Researcher: The target is the late competence development protein ComFB from Thiomicrospira, possibly just one domain of it: MAFDAIQNYYEKLVFDEIVQHYWTHELSEDELEDIACIALNTMSPRYIRHHVDLCFFMSQEERNRMVDEVKIAVAFAYKKVFS

The starting antibody Fv, numbered sequentially along each chain, is: VH: EVQLVESGGGLIQPGGSLRLSCAASGLTVSSASMSWVRQAPGKGLEWVSVINSGGRIAYADSVKGRFTISRDNSKNTLYLQMNSLRAEDTAVYYCARTSRPRASWGQGTLVTVSS VL: DIQMTQSPSSLSASVGDRVTITCQASQDVVFLLNWYQQKPGKAPKLLIYDADNLQTGVPSRFSGSGSGTDFTFTISSLQPEDIATYYCQQNFDKQHTFGQGTRLEIK

Folding the sequences together gives this model.
């Protein structure tokens, strides 16, 4: 499909953060989806063509800043869902 | 009311094995993230192992390869199989649900590893 | 592993004193940091979750603050029943590690 390679890069970062750091936090499927949505909706999307934009358009420093932003956004979303 | 009751502790020689049990009521073990936490006499708390609702498991480096966490959902019971025991494994072992805000702890069971 | 370092290891204070205990994480845990109270012969009791949220039934003299790597636990006016050992615990990663504990005694 022509558009299968287009994605919001924050989706990958948010899902990775949840899978790696929150799997011990008794999260239902609904809670996982709520956390992901809340986190994604607090950030401006960063659409990429998967391989091209990573190679040409983002520095390592920019990617690191996005990871830090995601860590904070997911933690806030987690706190919102359980408040 | 959540209740967690540990059993199976005792005196064992180094190199021996024990299996601890944690019988649960008021929660369903298969739907929770359940942990073992230990405390050596006069010392602080040390996380040992966790199993989540999906069966994903992690261990502290100090016990990896020697201890095995498991559960029996039909008995609503959590287990810790401890092999190749050492003197430094001497502790009170707590069964716990430490996820916020549903923290629940058992009373602990003492394991003494001594010649 | 994320290591948690508490200060001080022990302290003595008088009834009515303000007591402060600190906890430092070796890595950023955002605000996923909890405080437990443990009395001799008893299981730990959760007091504060997610840095600053008071657990139900816990007296308001207990509070927590901080984010990132540096956290503070405070008893605003020490009571005799607050004699215990206090632990911080991070639950940011899978290895829900504890600090070494702070023993609190009454002068």
């Amino acid at each position: 499909m022509a558009f299968d390679a287009i994605q919001n890069y924050y989706e990958k970062l948010v899902f990775d953060e949840i899978v790696q750091h929150y799997w011990t936090h008794e999260l239902s499927e609904d809670e996982l989806e709520d956390i992901a949505c809340i986190a994604l909706n607090t950030m401006s999307p960063r659409y990429i063509r998967h391989h091209v934009d990573l190679c040409f358009f983002m520095s390592q420093e920019e990617r690191n800043r996005m990871v830090d932003e995601v860590k904070i956004a997911v933690a806030f979303a987690y706190k919102k869902v359980f408040s | 009311e959540v209740q967690l009751v540990e059993s199976g502790g005792g005196l064992i020689q180094p190199g021996g094995s024990l299996r601890l049990s944690c019988a649960a009521s008021g929660l369903t073990v298969s739907s929770a993230s359940m942990s073992w936490v230990r405390q050596a006499p006069g010392k602080g708390l040390e996380w040992v192992s966790v199993i989540n609702s999906g069966g994903r498991i992690a261990y502290a480096d100090s016990v990896k390869g020697r201890f095995t966490i498991s559960r029996d959902n039909s008995k609503n019971t959590l287990y810790l199989q401890m092999n190749s025991l050492r003197a430094e494994d001497t502790a009170v072992y707590y069964c716990a649900r430490t996820s916020r805000p549903r923290a629940s702890w058992g009373q602990g069971t003492l394991v003494t590893v001594s010649s | 592993d994320i290591q948690m370092t508490q200060s001080p290891s022990s302290l003595s204070a008088s009834v009515g004193d303000r007591v402060t205990i600190t906890c430092q994480a070796s890595q950023d845990v955002v605000f996923l940091l909890n405080w437990y109270q443990q009395k001799p012969g008893k299981a730990p009791k959760l007091l504060i979750y997610d840095a600053d949220n008071l657990q139900t039934g816990v007296p308001s003299r207990f509070s927590g603050s901080g984010s990132g790597t540096d956290f503070t636990f405070t008893i605003s006016s020490l009571q005799p029943e607050d004699i215990a050992t206090y632990y911080c615990q991070q639950n940011f990663d899978k290895q829900h590690t504890f600090g070494q504990g702070t023993r609190l005694e009454i002068k």

Modeller: All structures and binding outcomes here are predicted from modelled complexes, not measured.

Researcher: The first round combines heavy-chain R56P and R97N with light-chain D28N. Arg56 hydrogen-bonds to the target's Val19 backbone and lies against Trp23, Arg97 salt-bridges to target Glu26, and Asp28 grazes target Lys71. Would ordering this give me a better binder?

Modeller: No, a far worse one is predicted, with no reliable placement on the target. Proline cannot donate that hydrogen bond and asparagine cannot form a salt bridge, so either arginine loss could matter.

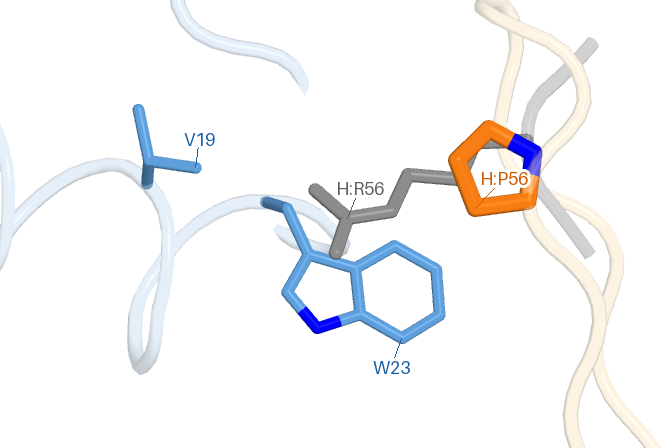
Heavy-chain R56P near target Val19 and Trp23, with the old side chain gray, the new one orange and target residues blue. Only one of the repeated predictions is pictured each time, with dashes for its possible hydrogen bonds; a bond that most other predictions lack is treated as absent in the text.

Researcher: Suppose someone swapped in heavy-chain V50Y and light-chain F31I. Val50 touches target Trp23 and Thr24, and Phe31 covers target Ala75, Phe76 and Lys79. Would that be an upgrade?

Modeller: No, a predicted downgrade. Tyr50 loses Trp23 and Ile31 loses Phe76. Heavy-chain Ala58 also leaves Trp23 and Arg56 drops its hydrogen bond, suggesting that tyrosine crowds this corner.

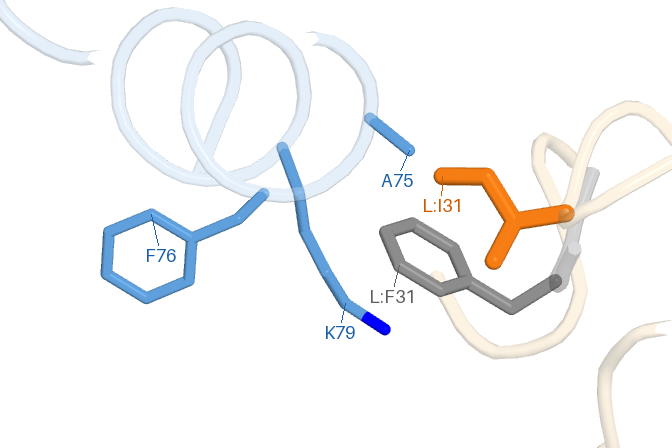
Light-chain F31I near target Ala75, Phe76 and Lys79.

Researcher: Weaker or stronger with heavy-chain S33L and light-chain D50N and F92L? Ser33 hydrogen-bonds with target Thr24 and Glu26. Asp50 brushes target Tyr78 and Lys79, while Phe92 rests on target His21 and Lys71.

Modeller: Predicted weaker, and the binding arrangement becomes uncertain. Leucine at 33 adds bulk and removes a hydroxyl beside the target's loop, which is one plausible cause.

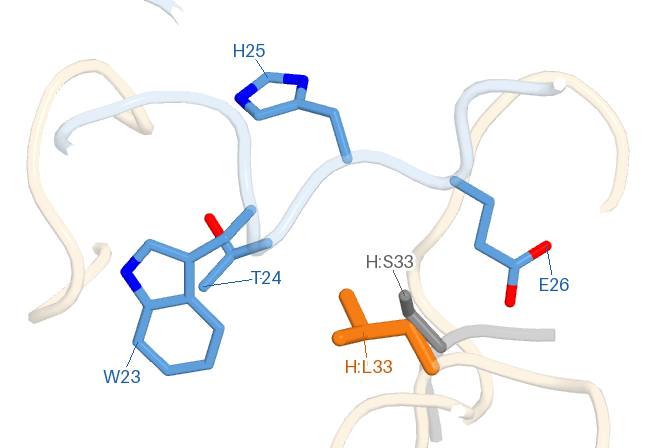
Heavy-chain S33L beside target residues Trp23 to Glu26.

Researcher: Would heavy-chain S33Y with light-chain F31D and F92L make the binder better? They replace that same serine and both contacting phenylalanines.

Modeller: Probably not; it looks far worse, again without a dependable modelled complex. Position 33 may lack room, but F92L appears in both rounds too, and Asp31 puts charge against a largely nonpolar patch.

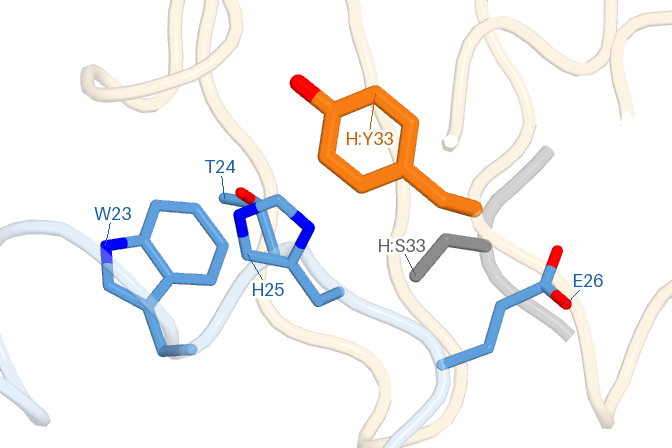
Heavy-chain S33Y beside target residues Trp23 to Glu26.

Researcher: Would ordering light-chain N91T and F92Y give me a better binder? Asn91 touches target His25 and bonds to it through its backbone; Phe92 sits on target His21 and Lys71.

Modeller: Yes, a far better one is predicted, and it becomes the parent sequence. Thr91 keeps the backbone bond. Tyr92 keeps the ring contacts, packs against target Glu17, and hydrogen-bonds to Glu17 and, through its backbone, His21. A hydroxyl reaching a carboxylate is a likely contributor, though neither change appears alone.

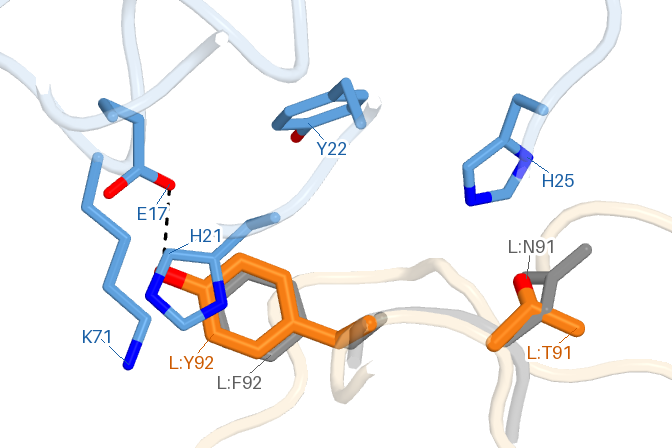
Light-chain F92Y and N91T near target Glu17, His21, His25 and Lys71.

Researcher: Suppose we swap in heavy-chain N52L and S99H with light-chain F31M. Asn52 bonds to the target's Trp23 backbone, Ser99 touches target Glu26, and Phe31 still covers Ala75, Phe76 and Lys79. An upgrade?

Modeller: No, a predicted downgrade. His99 stays on Glu26, and Met31 trades Phe76 for Tyr78. Leu52 touches Trp23 and Thr24 but cannot make the hydrogen bond, and heavy-chain Ser33 loses its bond to Thr24. A looser polar hold on the loop may be responsible.

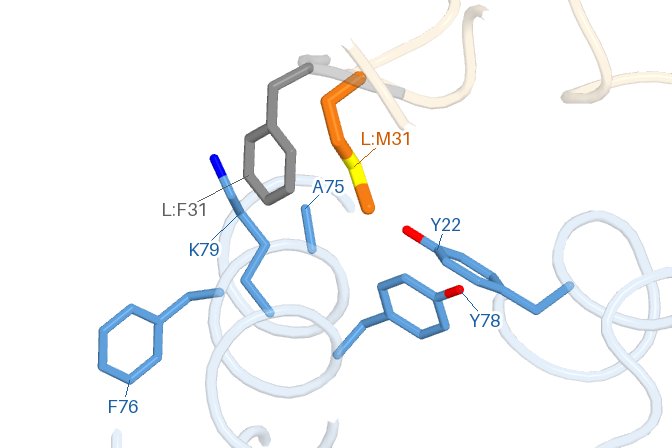
Light-chain F31M near target Ala75, Phe76, Tyr78 and Lys79.

Researcher: Weaker or stronger with heavy-chain S33T and light-chain F31V and N53S? Ser33 bonds to target Thr24 and Glu26, Phe31 has its same helix contacts, and Asn53 skims target Lys79.

Modeller: Predicted stronger, so this is the new parent sequence. Thr33 simply rests on Thr24, Val31 touches only Lys79, and Ser53 remains marginal. However, heavy-chain Ser99 gains a hydrogen bond to Glu26, and light-chain Asp50 a backbone bond to Lys79. Smaller light-chain residues may let the partners settle differently.

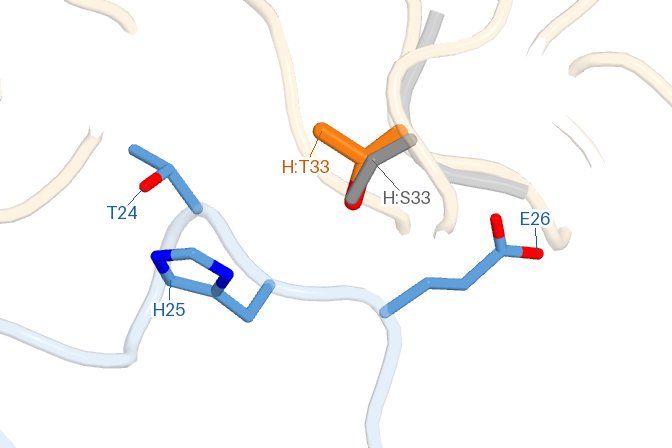
Heavy-chain S33T near target Thr24, His25 and Glu26.

Researcher: Would heavy-chain T33S and light-chain K94E make it better? Thr33 touches target Thr24, and Lys94 touches target Trp23.

Modeller: Probably not; predicted binding looks unchanged, so the parent sequence stays. Ser33 recovers its hydrogen bonds, and Glu94 still meets Trp23. Either small hydroxyl residue seems acceptable at 33.

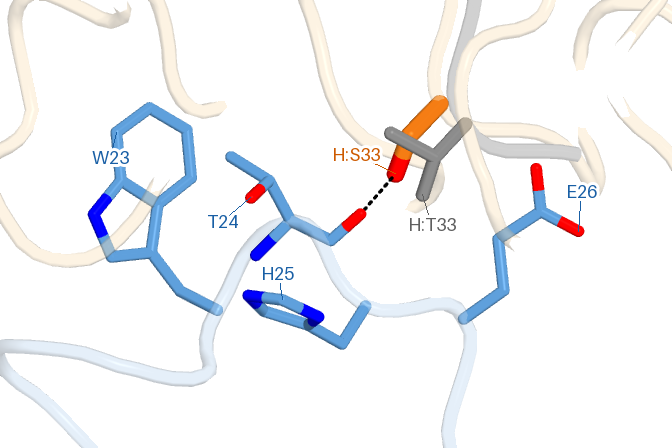
Heavy-chain T33S beside target residues Trp23 to Glu26.

Researcher: Would ordering heavy-chain R97D and light-chain D50G get me a better binder? Arg97 salt-bridges to target Glu26; Asp50 packs against target Lys79 and bonds to it through its backbone.

Modeller: No, a worse one is predicted. Gly50 keeps only the backbone bond, and Asp97 makes no lasting contact. Hydrogen bonds around the target's loop rearrange, and putting a negative charge near Glu26 probably hurts.

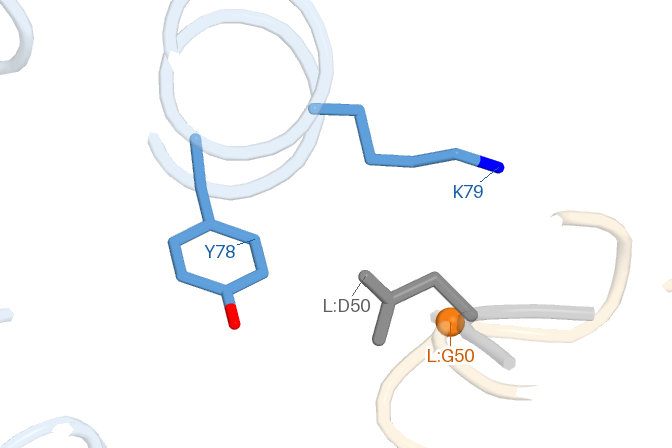
Light-chain D50G near target Tyr78 and Lys79.

Researcher: Suppose someone swapped in heavy-chain S31H and T98A with light-chain Y92P. Ser31 and Thr98 only graze target Glu26 and Thr24, respectively, while Tyr92 holds target Glu17 and His21. An upgrade?

Modeller: No, a predicted downgrade. His31 has no stable contact, Ala98 stays peripheral, and Pro92 merely brushes His21. Losing tyrosine's ring and hydrogen bonds is the likeliest explanation.

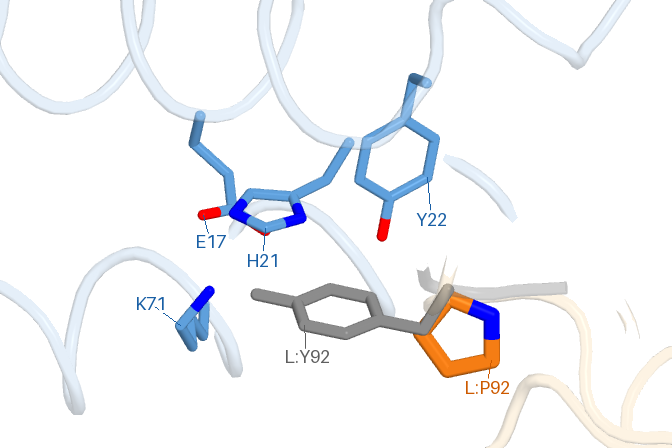
Light-chain Y92P near target Glu17 and His21.

Researcher: Weaker or stronger with heavy-chain S31R and P101W plus light-chain D52Y? Ser31 skims target Glu26, Pro101 touches target Phe82, and Asp52 salt-bridges to target Lys79.

Modeller: Neither, by prediction. Arg31 finds no steady partner, Trp101 stays on Phe82, and Tyr52 replaces the salt bridge with packing. New heavy-chain bonds to the target's Thr24 and His25 backbone may offset that loss.

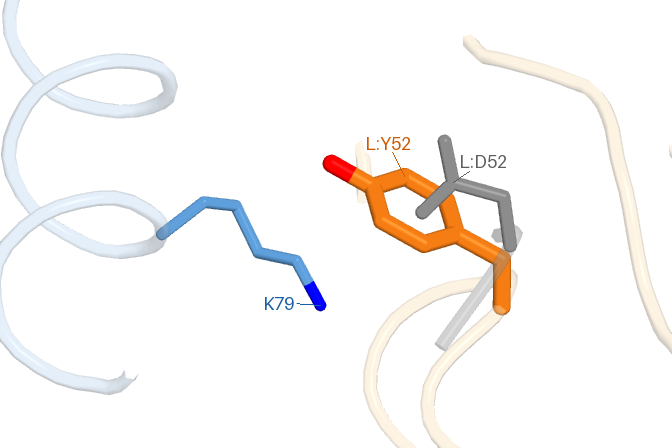
Light-chain D52Y beside target Lys79.

Researcher: Would heavy-chain R56N with light-chain V31I and Y92S improve things? Arg56 holds target Val19 and Trp23, Val31 touches target Lys79, and Tyr92 holds target Glu17 and His21.

Modeller: Probably not; the prediction looks worse. Ile31 adds Ala75 and Tyr78 contacts, but Asn56 keeps only Trp23 and Ser92 bonds only to His21. Both seem too short to reach their former partners.

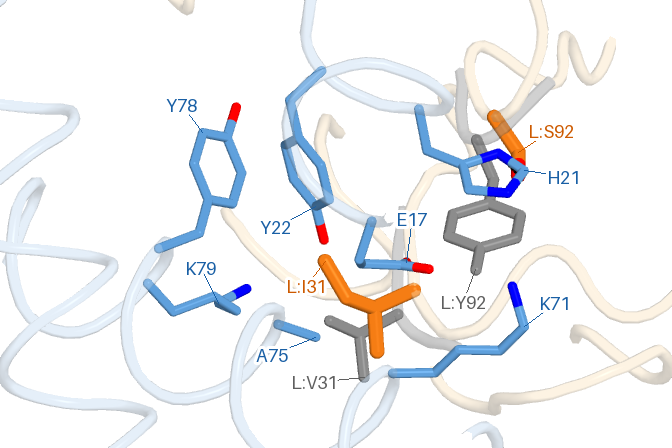
Light-chain Y92S and V31I near target Glu17, His21, Ala75, Tyr78 and Lys79.

Researcher: Would ordering heavy-chain N52S, A58V and R100I give me a better binder? Asn52 bonds to target Trp23, which Ala58 also touches. Arg100 hydrogen-bonds to target Tyr78 and packs against it and Phe82.

Modeller: No, an equivalent one is predicted. Ser52 and Val58 lie against Trp23 without hydrogen bonds, and Ile100 only grazes His25 and Phe82. The contacts don't readily explain the tolerance, though heavy-chain Thr33 and light-chain Ser53 gain hydrogen bonds.

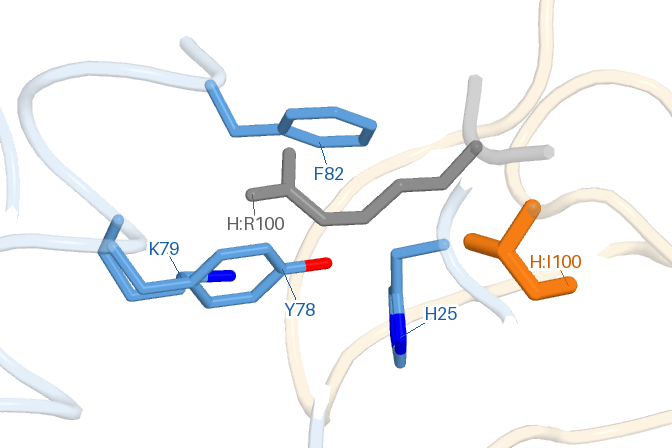
Heavy-chain R100I near target His25, Tyr78 and Phe82.

Researcher: Suppose we swap in heavy-chain N52R and R56M with light-chain Y92K. That replaces the residues bonding to target Trp23, Val19, and Glu17 and His21, respectively. An upgrade?

Modeller: No, a large predicted downgrade. Arg52 keeps the Trp23 bond and adds a Glu26 salt bridge, but Met56 loses Val19 and Lys92 only touches His21. Lysine's charge apparently cannot stand in for tyrosine's fit against Glu17.

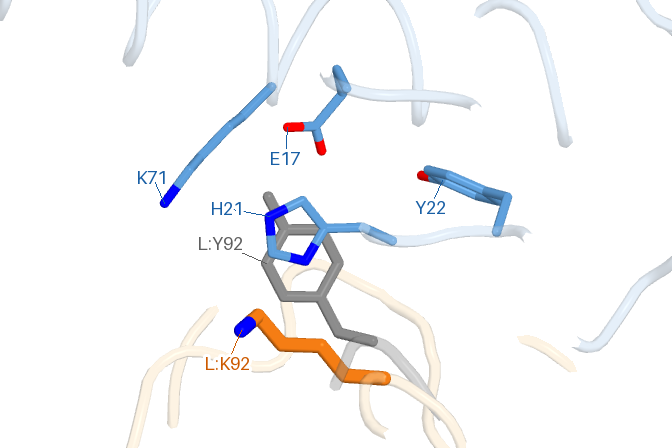
Light-chain Y92K near target Glu17 and His21.

Researcher: Weaker or stronger with heavy-chain P101D and light-chain V30T and K94E? Pro101 touches target Phe82, Val30 touches target Lys71 and Ala75, and Lys94 touches target Trp23.

Modeller: Predicted stronger, making it the parent sequence. Asp101 has no steady contact, Thr30 keeps only Lys71, and Glu94 hardly reaches Trp23. Light-chain Val31 picks up Ala75 and Ser53 bonds to Lys79, but other bonds disappear, so the contacts leave the gain largely unexplained.

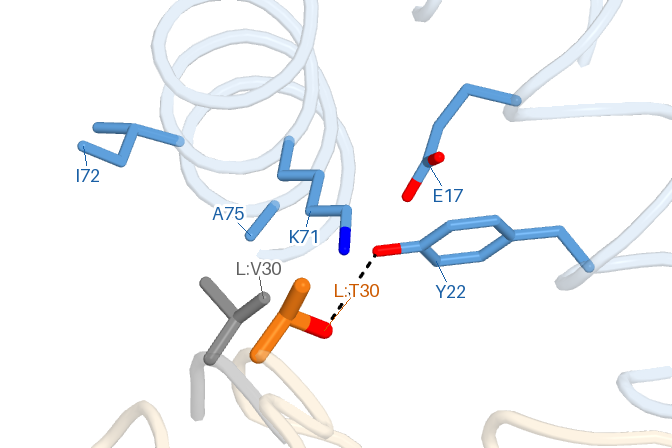
Light-chain V30T near target Lys71 and Ala75.

Researcher: Would light-chain L32I, Y92S and D93H make the binder better? Leu32 nestles against target Tyr22, His25 and Tyr78, Tyr92 holds target Glu17 and His21, and Asp93 brushes His21.

Modeller: Probably not; predicted binding looks worse. Ile32 keeps the same partners and His93 packs against His21, but Ser92 retains just the backbone bond. Losing Glu17 again seems the likely cost.

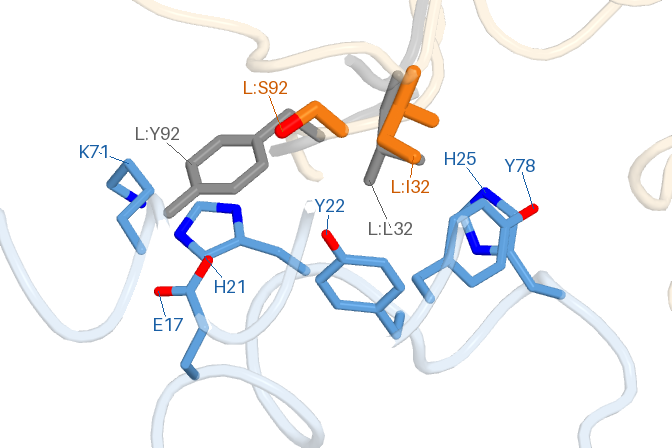
Light-chain L32I and Y92S near target Glu17, His21, Tyr22, His25 and Tyr78.

Researcher: Which design is best overall, and what does this target want?

Modeller: The best carries heavy-chain S33T and P101D with light-chain V30T, F31V, N53S, N91T, F92Y and K94E. It is predicted to bind far better than the start, with a confidently modelled interface: VH: EVQLVESGGGLIQPGGSLRLSCAASGLTVSSATMSWVRQAPGKGLEWVSVINSGGRIAYADSVKGRFTISRDNSKNTLYLQMNSLRAEDTAVYYCARTSRDRASWGQGTLVTVSS VL: DIQMTQSPSSLSASVGDRVTITCQASQDVTVLLNWYQQKPGKAPKLLIYDADSLQTGVPSRFSGSGSGTDFTFTISSLQPEDIATYYCQQTYDEQHTFGQGTRLEIK

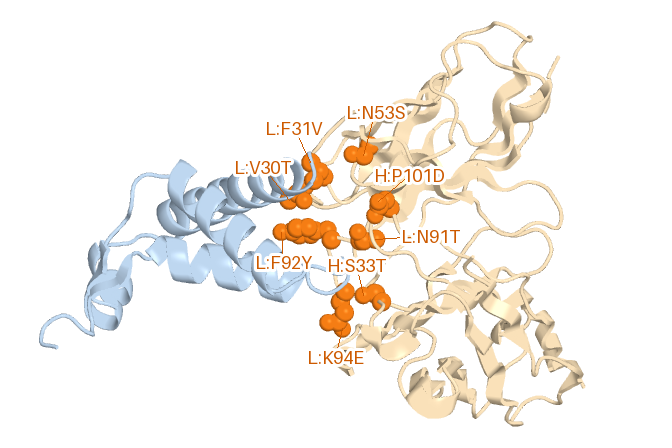
The final complex, with the target pale blue, the binder pale orange and side chains differing from the start as orange spheres.

Modeller: The predictions favor tyrosine at light-chain 92, against target Glu17 and His21. Every round replacing that tyrosine fares worse, though always alongside other changes. Along the target's Ala75 to Lys79 stretch, they favor compact light-chain Val31 and hydrophobic Leu32, with polar Asp50, Asp52 and Ser53 around Lys79; the Asp52 salt bridge appears negotiable.

At the target's Trp23 to Glu26 loop, they favor serine or threonine at heavy-chain 33, modest side chains at 50, 52 and 58, and Arg56 reaching the Val19 backbone. Heavy-chain Arg97 supplies positive charge for Glu26, joined by Arg102 in the final complex.

They argue against bulk at heavy-chain 33 or 50, against removing Arg56 or Arg97, and against assuming that extra contacts mean better binding.